# Antibody Fv design against 50S ribosomal protein L11 methyltransferase

The starting design is an antibody Fv that sits on a largely helical surface of 50S ribosomal protein L11 methyltransferase from a Dehalococcoidia bacterium. The target sequence may be one domain of the protein. None of these binders has been made or assayed, and all structures and binding effects are computed.

Target: MAWQELSITVPHEYVEPVSYLFSRYGKGLSTELAARGQVLLRTYVTTGSRQRMARIDVGIRLIASIEPIGELQIHELPEDEDWQNAWKSHFRILRIGKNLVIKPPGWN

Starting design: VH: EVQLVESGGGLVQPGGSLRLSCAASGFTLSNYLMHWVRQAPGKGLEWVASISSGSGITSYADSVKGRFTISADTSKNTAYLQMNSLRAEDTAVYYCAREPPFDFFGLLSPDQIIDYWGQGTLVTVSS VL: DIQMTQSPSSLSASVGDRVTITCRASQSIKSDLAWYQQKPGKAPKLLIYSASYLQSGVPSRFSGSRSGTDFTLTISSLQPEDFATYYCQQYESLPWTFGQGTKVEIK

A model of the two together, with the target as the first chain:
Amino acid sequence: MAWQELSITVPHEYVEPVSYLFSRYGKGLSTELAARGQVLLRTYVTTGSRQRMARIDVGIRLIASIEPIGELQIHELPEDEDWQNAWKSHFRILRIGKNLVIKPPGWN
Amino acid sequence: EVQLVESGGGLVQPGGSLRLSCAASGFTLSNYLMHWVRQAPGKGLEWVASISSGSGITSYADSVKGRFTISADTSKNTAYLQMNSLRAEDTAVYYCAREPPFDFFGLLSPDQIIDYWGQGTLVTVSS
Amino acid sequence: DIQMTQSPSSLSASVGDRVTITCRASQSIKSDLAWYQQKPGKAPKLLIYSASYLQSGVPSRFSGSRSGTDFTLTISSLQPEDFATYYCQQYESLPWTFGQGTKVEIK
Repeated sequence: MAWQELSITVPHEYVEPVSYLFSRYGKGLSTELAARGQVLLRTYVTTGSRQRMARIDVGIRLIASIEPIGELQIHELPEDEDWQNAWKSHFRILRIGKNLVIKPPGWN
Repeated sequence: EVQLVESGGGLVQPGGSLRLSCAASGFTLSNYLMHWVRQAPGKGLEWVASISSGSGITSYADSVKGRFTISADTSKNTAYLQMNSLRAEDTAVYYCAREPPFDFFGLLSPDQIIDYWGQGTLVTVSS
Repeated sequence: DIQMTQSPSSLSASVGDRVTITCRASQSIKSDLAWYQQKPGKAPKLLIYSASYLQSGVPSRFSGSRSGTDFTLTISSLQPEDFATYYCQQYESLPWTFGQGTKVEIK
């Protein structure tokens, strides 16, 4: 089963809307500080979950219509058990403001 | 005022091709998921295809995969359905349909439903 | 694919009657069900989403409910403008699938 990583970097004030969008359609959520005032968010979908990806895409575009944000990036992940085990081991739960977020171990 | 206007339907022979257009007004196409849904004469509704026009992410019903292509031109605010290798069972009224995005602030209609339909365009596949 | 079985296929009723239409999903769809009204020669119009929530502008005589995989559309007092065909649609997963429709006719 192949997975795809969907990611976007947004200003801090848009972390909450994007987090809810990713949680509604995607599997998992991680955040990482990027540039000053910017946060990188990630979620995951299987390759066959095209409707989830499409709905995430239009949700991002709605947010972007208010204020410019980063572009949604889509990366296909390797299909082996080592990736799936690494994926499970890389997530931590972390709170930013009132939002619950997941950060991979070793990412700062 | 939100409007969806389909065009391009007509009579075509089996094996032929046809391109449907859905001109949108009153909203920006790339902010919504767009669908085609068809209704054979005297029958129920069948979902056909969907697109998010920004990233070009598409989905198709099994009955049309490999024969139909959904696309969009955001500069014209128009979605398209290219139909190739048409069969008699493709005879239907084809509706363009709009699905709202998820709206964190709750200002739009709910996501994952169709909030506006076009008037439909008839495609007849017959010898 | 998730199959939606709608009943009855047609019914005749008088103005003022209470009308009930049912729709059954072949597997769990949670509450991800919509009801549409379609008049002859017109596109469908959304009535209810999430099984029980009225779309804006829809009269309060329309209501929806869920019990497991069984869903019900109720018109509490049928009006002349309610003569139409009604469709349920699941949106839990693609492909979206619709019930075969229920035609409501005036007696």

Numbering is sequential along each chain. Binder residues carry VH or VL, and the others belong to the target.

VH supplies most of the interface. In CDR-H3, VH F102 and F104 lie against the target helix bearing P17, Y20 and L21, while VH P101 and L108 meet L62 on a second helix. VH L33 rests against R55, and VH E99 forms a salt bridge with it. CDR-H2 follows the target from R50 to R61, and VL L94 meets Q51. Each variant is compared with its parent, the best design up to that point.

Variant 1. With VH P101G, VH I113L and VL K30S together, predicted binding goes up. The CDR-H3 proline lay against V58 and L62, whereas glycine only grazes L62. The other two positions make no lasting target contact before or after. The Fv shifts, bringing VH Y32 onto L62 and VH F104 onto L21 and G59. It gives up the VH S55 hydrogen bond to D57, the VH D103 contact with L62 and the VH F104 contact with E16. A more flexible loop may let the aromatic rings settle better, but no edit can be credited separately. All three carry forward.

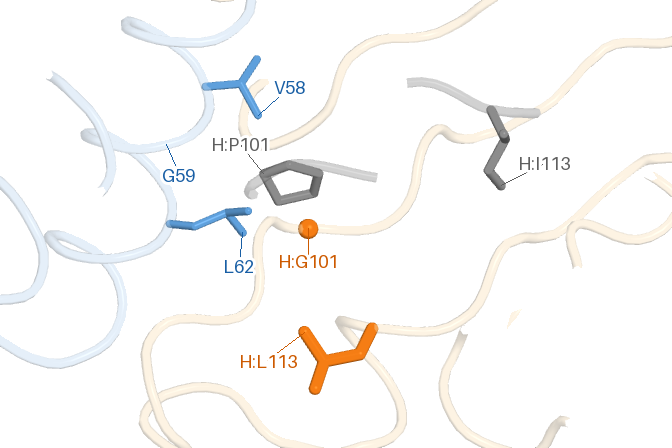
VH P101G and I113L near target V58, G59 and L62, with old side chains in gray, new ones in orange and target residues in blue. These views use one predicted model apiece and draw its polar contacts as dashes; a bond that most other predictions lack is treated as absent in the text.

Variant 2. With VL S31D included, the binder is expected to track the parent closely. Neither serine nor aspartate at this CDR-L1 position engages the target, so the added charge presumably has no partner there. The parent stays.

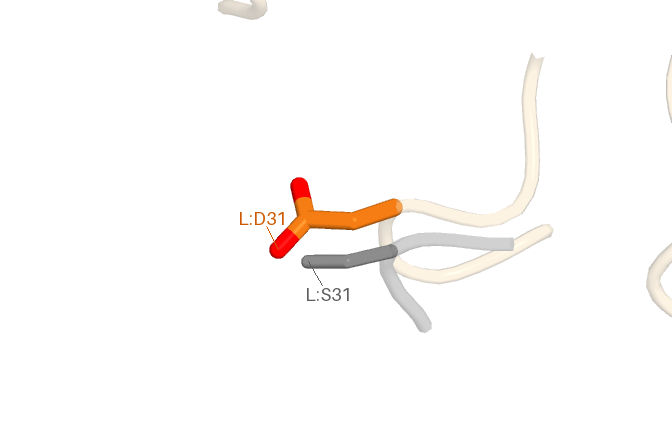
VL S31D, with no target residue near enough to draw.

Variant 3. VH E99M appears to impair predicted binding severely. The CDR-H3 glutamate forms a salt bridge with R55, which neutral methionine cannot do. The variant cannot be placed reliably on the target, so its contacts are unknown, but the missing charge pair is the likely cause. Glutamate is retained.

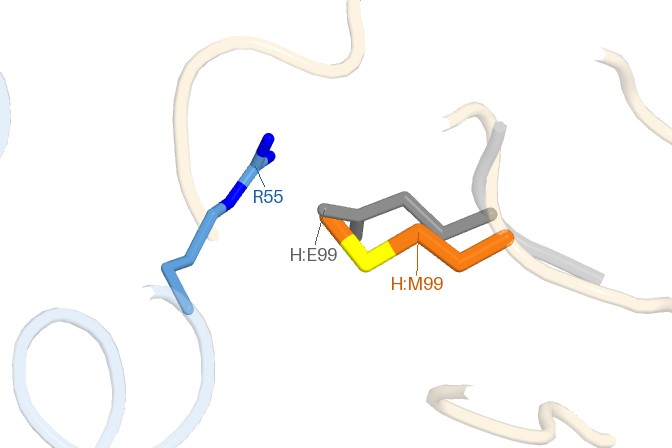
VH E99M and target R55.

Variant 4. The VH T58V variant seems, as modelled, to bind about as strongly as the parent. This CDR-H2 residue hydrogen-bonds to R50 through its backbone. Valine, similar in shape, preserves that bond, suggesting that the threonine hydroxyl adds little. The edit is not adopted.

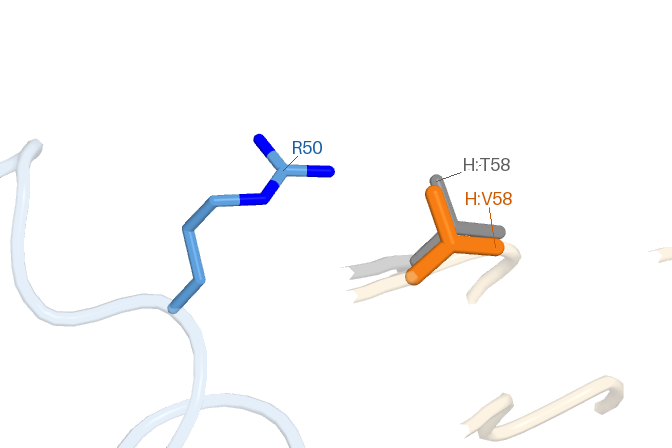
VH T58V and target R50.

Variant 5. For VH F105D, computed binding goes up. In the parent, this CDR-H3 phenylalanine lies against E16 and Y20, while aspartate makes no persistent contact. VH F102 gains R55, V58 and G59 and leaves R24, and VH F104 leaves G59. The benefit is probably indirect, with the loop seating VH F102 more fully between the helices once the nearby ring is gone. This variant becomes the parent.

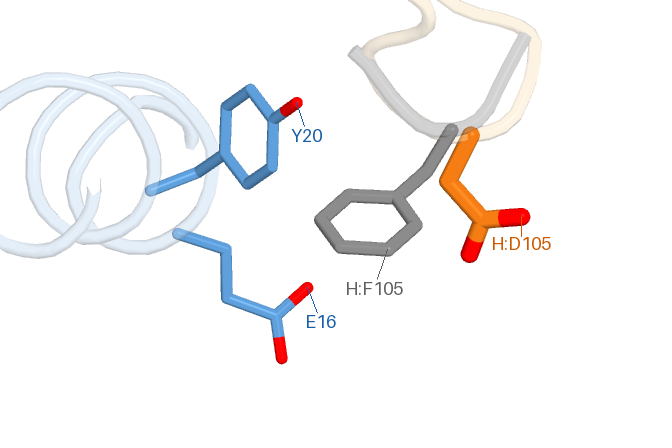
VH F105D with target E16 and Y20.

Variant 6. As long as VH D115F is included, the binder is predicted to outbind the parent. Neither side chain at this position, near the base of CDR-H3, contacts the target. Elsewhere, VL E92 gains a backbone hydrogen bond to R55 and VH L108 loses touch with I66. A change in how the loop is supported is possible, though the contacts do not establish a cause. The edit carries forward.

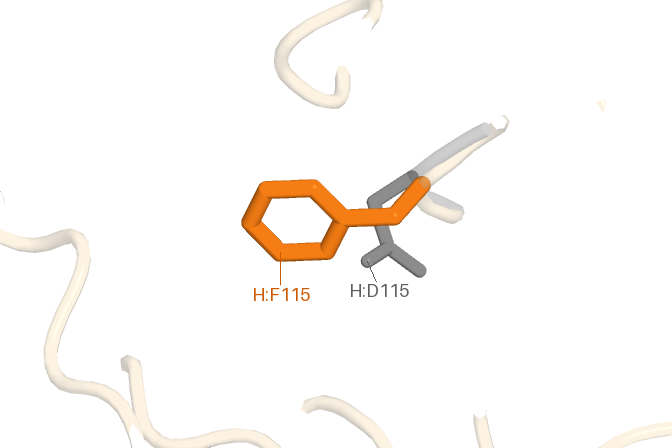
VH D115F, with no target residue within drawing range.

Variant 7. VH I57E appears to weaken modelled binding. The CDR-H2 isoleucine covers R50, M53 and A54. Glutamate keeps R50 and A54 but loses M53, and the neighboring VH T58 loses its backbone bond to R50. No salt bridge forms despite the nearby arginine, which suggests that this patch rewards nonpolar coverage over charge. Isoleucine stays.

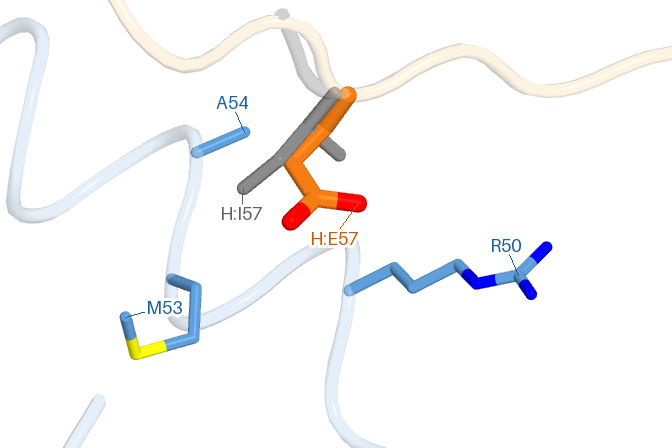
VH I57E beside target R50, M53 and A54.

Variant 8. It seems that the VH I57T variant binds less strongly than the parent in the prediction. Threonine is branched like isoleucine, but smaller and polar. It too keeps R50 and A54 and misses M53, while VH L108 regains I66. With glutamate and threonine sharing the same loss, hydrophobic contact with M53 looks like what isoleucine contributes. The parent is unchanged.

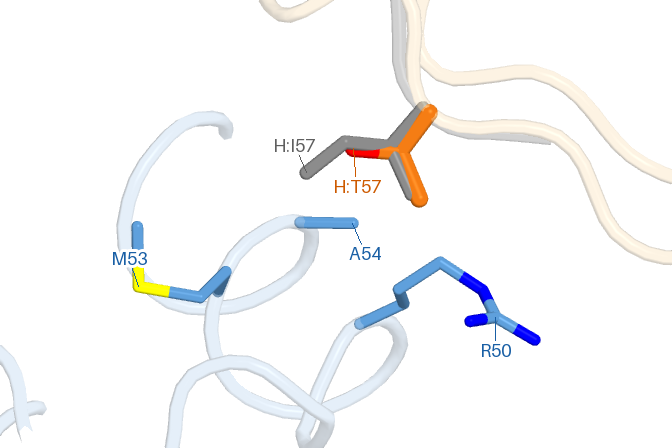
VH I57T beside target R50, M53 and A54.

Variant 9. With VH Y32E, I57A and T58Y combined, predicted binding falls sharply. In the parent, these positions supply a contact with L62, coverage of R50, M53 and A54, and the backbone bond to R50, respectively. The variant has no dependable bound arrangement. Alanine would plausibly fall short of M53, but the charge introduced near L62 or the bulky new tyrosine could also be responsible. None of the edits is kept.

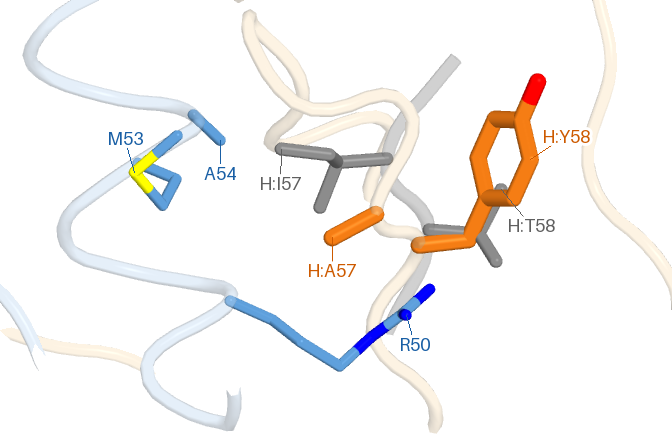
VH I57A and T58Y with target R50, M53 and A54, the variant overlaid on the parent's pose.

Variant 10. With VH Y32N in place, the binder is expected to stay level with the parent. The CDR-H1 tyrosine rests on L62, while asparagine only brushes V58 and L62. VH L33 picks up A54 and V58, and VH F102 gains I63 but loses Y25 and R55. VH N31 also leaves L62. These exchanges may roughly cancel, and the ring seems dispensable. The parent stays.

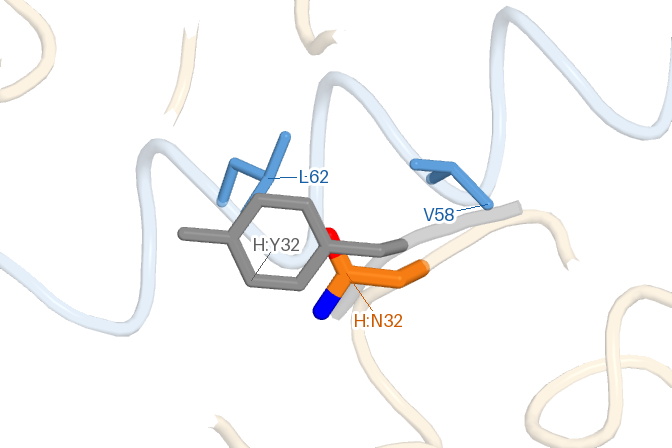
VH Y32N near target V58 and L62.

Variant 11. VH Y32F appears to have little effect on predicted binding. Phenylalanine meets L62 as tyrosine does, so the hydroxyl seems unnecessary. Together with the asparagine result, this points to a tolerant position. Tyrosine is retained.

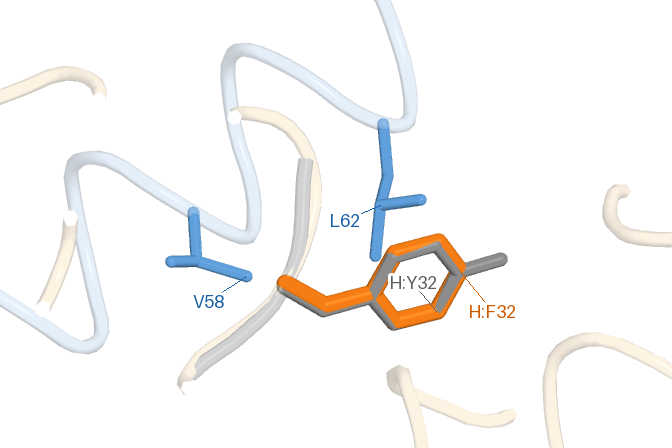
VH Y32F near target V58 and L62.

Variant 12. The VH G54R variant is modelled to bind less strongly than the parent. The CDR-H2 glycine hydrogen-bonds to R61 through its backbone. Arginine instead lies against R61, putting two positive charges close together. Repulsion and the lost bond probably outweigh the new contact of VH L33 with V58 and a new backbone bond from VL Y91 to R55. Glycine stays.

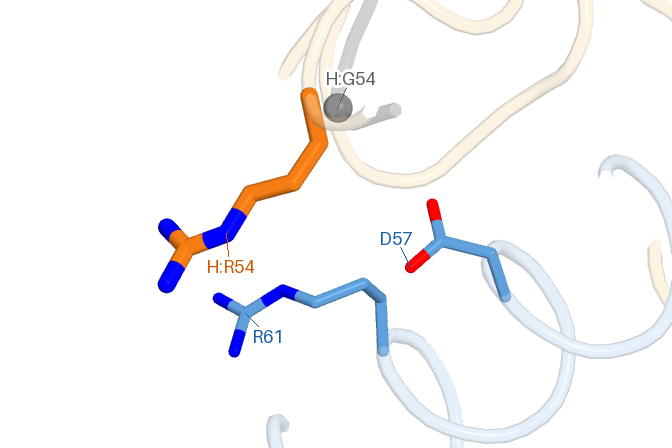
VH G54R with target D57 and R61.

Variant 13. For VH S30N, VH F102L and VL P95L together, computed binding stays about level. VH position 30 skims R61 and VL position 95 skims Q51, both before and after. Leucine at VH 102 keeps Y20 and L21 but gives up the ring's reach to Y25, R55, V58 and G59. Meanwhile VH L33 gains V58, VL Y91 makes a backbone bond to R55, and VL S93 hydrogen-bonds to Q51. These gains may offset the smaller side chain, so the result does not show that VH F102L is harmless alone. The set is not adopted.

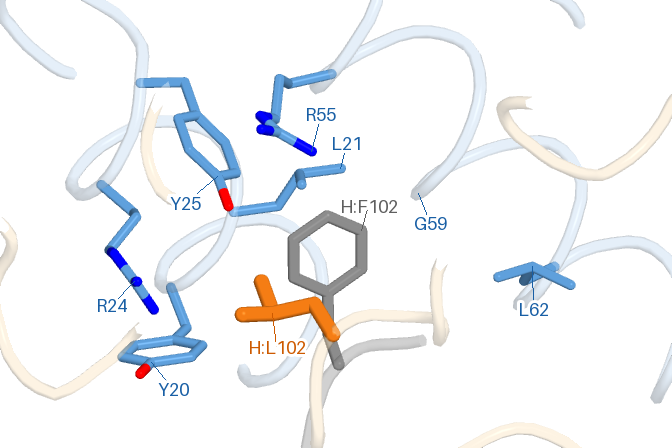
VH F102L among target Y20, L21, R24, Y25, R55, G59 and L62.

Variant 14. With VH L108W included, the binder is predicted to underperform the parent. The CDR-H3 leucine contacts L62, and tryptophan extends that to I63 and I66. VH F104 gains E16 and VL Y91 bonds to R55 through its backbone, but VH F102 loses R55 and V58, and VH F104 loses L21. The large indole seems to buy its own contacts by displacing the two phenylalanines. Leucine stays.

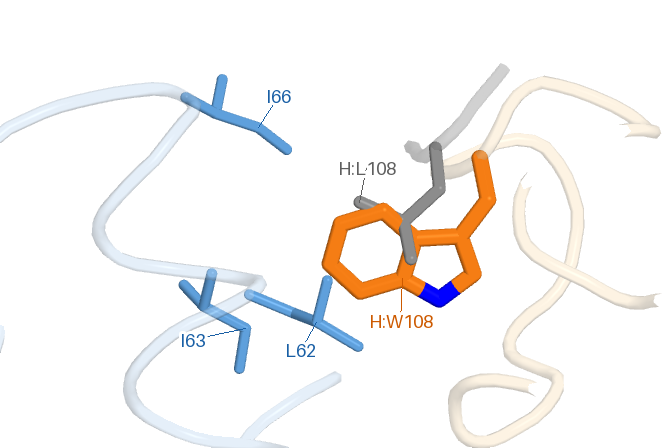
VH L108W against target L62, I63 and I66.

Variant 15. VH L33W appears to impair predicted binding greatly. The CDR-H1 leucine rests against R55, whereas tryptophan lies on A54 and V58. VH S55 gains A54, but VH T58 loses its bond to R50, and VH F102 comes away from R55 and V58. The ring is probably too large for this central position, disturbing CDR-H2 and CDR-H3 together. The edit is dropped.

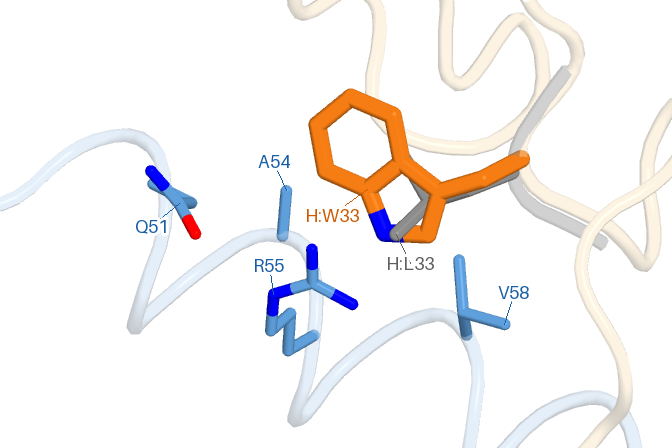
VH L33W with target Q51, A54, R55 and V58.

The best design overall is variant 6, carrying VH P101G, F105D, I113L and D115F with VL K30S. It is predicted to bind far better than the start, and its interface is modelled with confidence.

Final design: VH: EVQLVESGGGLVQPGGSLRLSCAASGFTLSNYLMHWVRQAPGKGLEWVASISSGSGITSYADSVKGRFTISADTSKNTAYLQMNSLRAEDTAVYYCAREPGFDFDGLLSPDQLIFYWGQGTLVTVSS VL: DIQMTQSPSSLSASVGDRVTITCRASQSISSDLAWYQQKPGKAPKLLIYSASYLQSGVPSRFSGSRSGTDFTLTISSLQPEDFATYYCQQYESLPWTFGQGTKVEIK

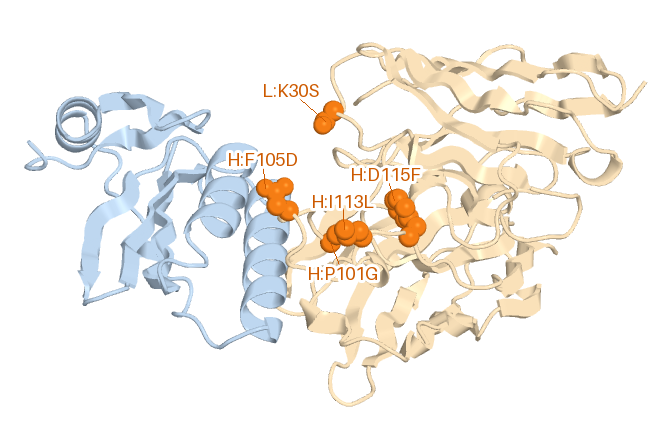
The final complex, with the target in pale blue, the binder in pale orange and side chains that differ from the start as orange spheres.

The predictions favor a binder organized around target R55, with an acidic partner at VH 99 and a moderately sized hydrophobic residue, leucine, at VH 33. In CDR-H2 they favor isoleucine at VH 57, reaching M53, and backbone hydrogen bonds from VH G54 to R61 and from VH 58 to R50. Threonine and valine serve about equally at VH 58, and VH 32 accepts tyrosine, phenylalanine or asparagine.

The nonpolar surface around Y20, L21, V58 and L62 is best covered, in these models, by VH F102, F104 and L108, with VH L107 reaching Y14, P17 and I66. VL D32 pairs with R24, and the backbones of VL E92 and L94 bond to R55 and Q51, though these positions were never varied. Aspartate at VH 105 and phenylalanine at VH 115 are favored without contacting the target. The predictions argue against removing the charge at VH 99, making VH 57 polar, placing a positive charge beside R61, or putting tryptophan at VH 33 or 108.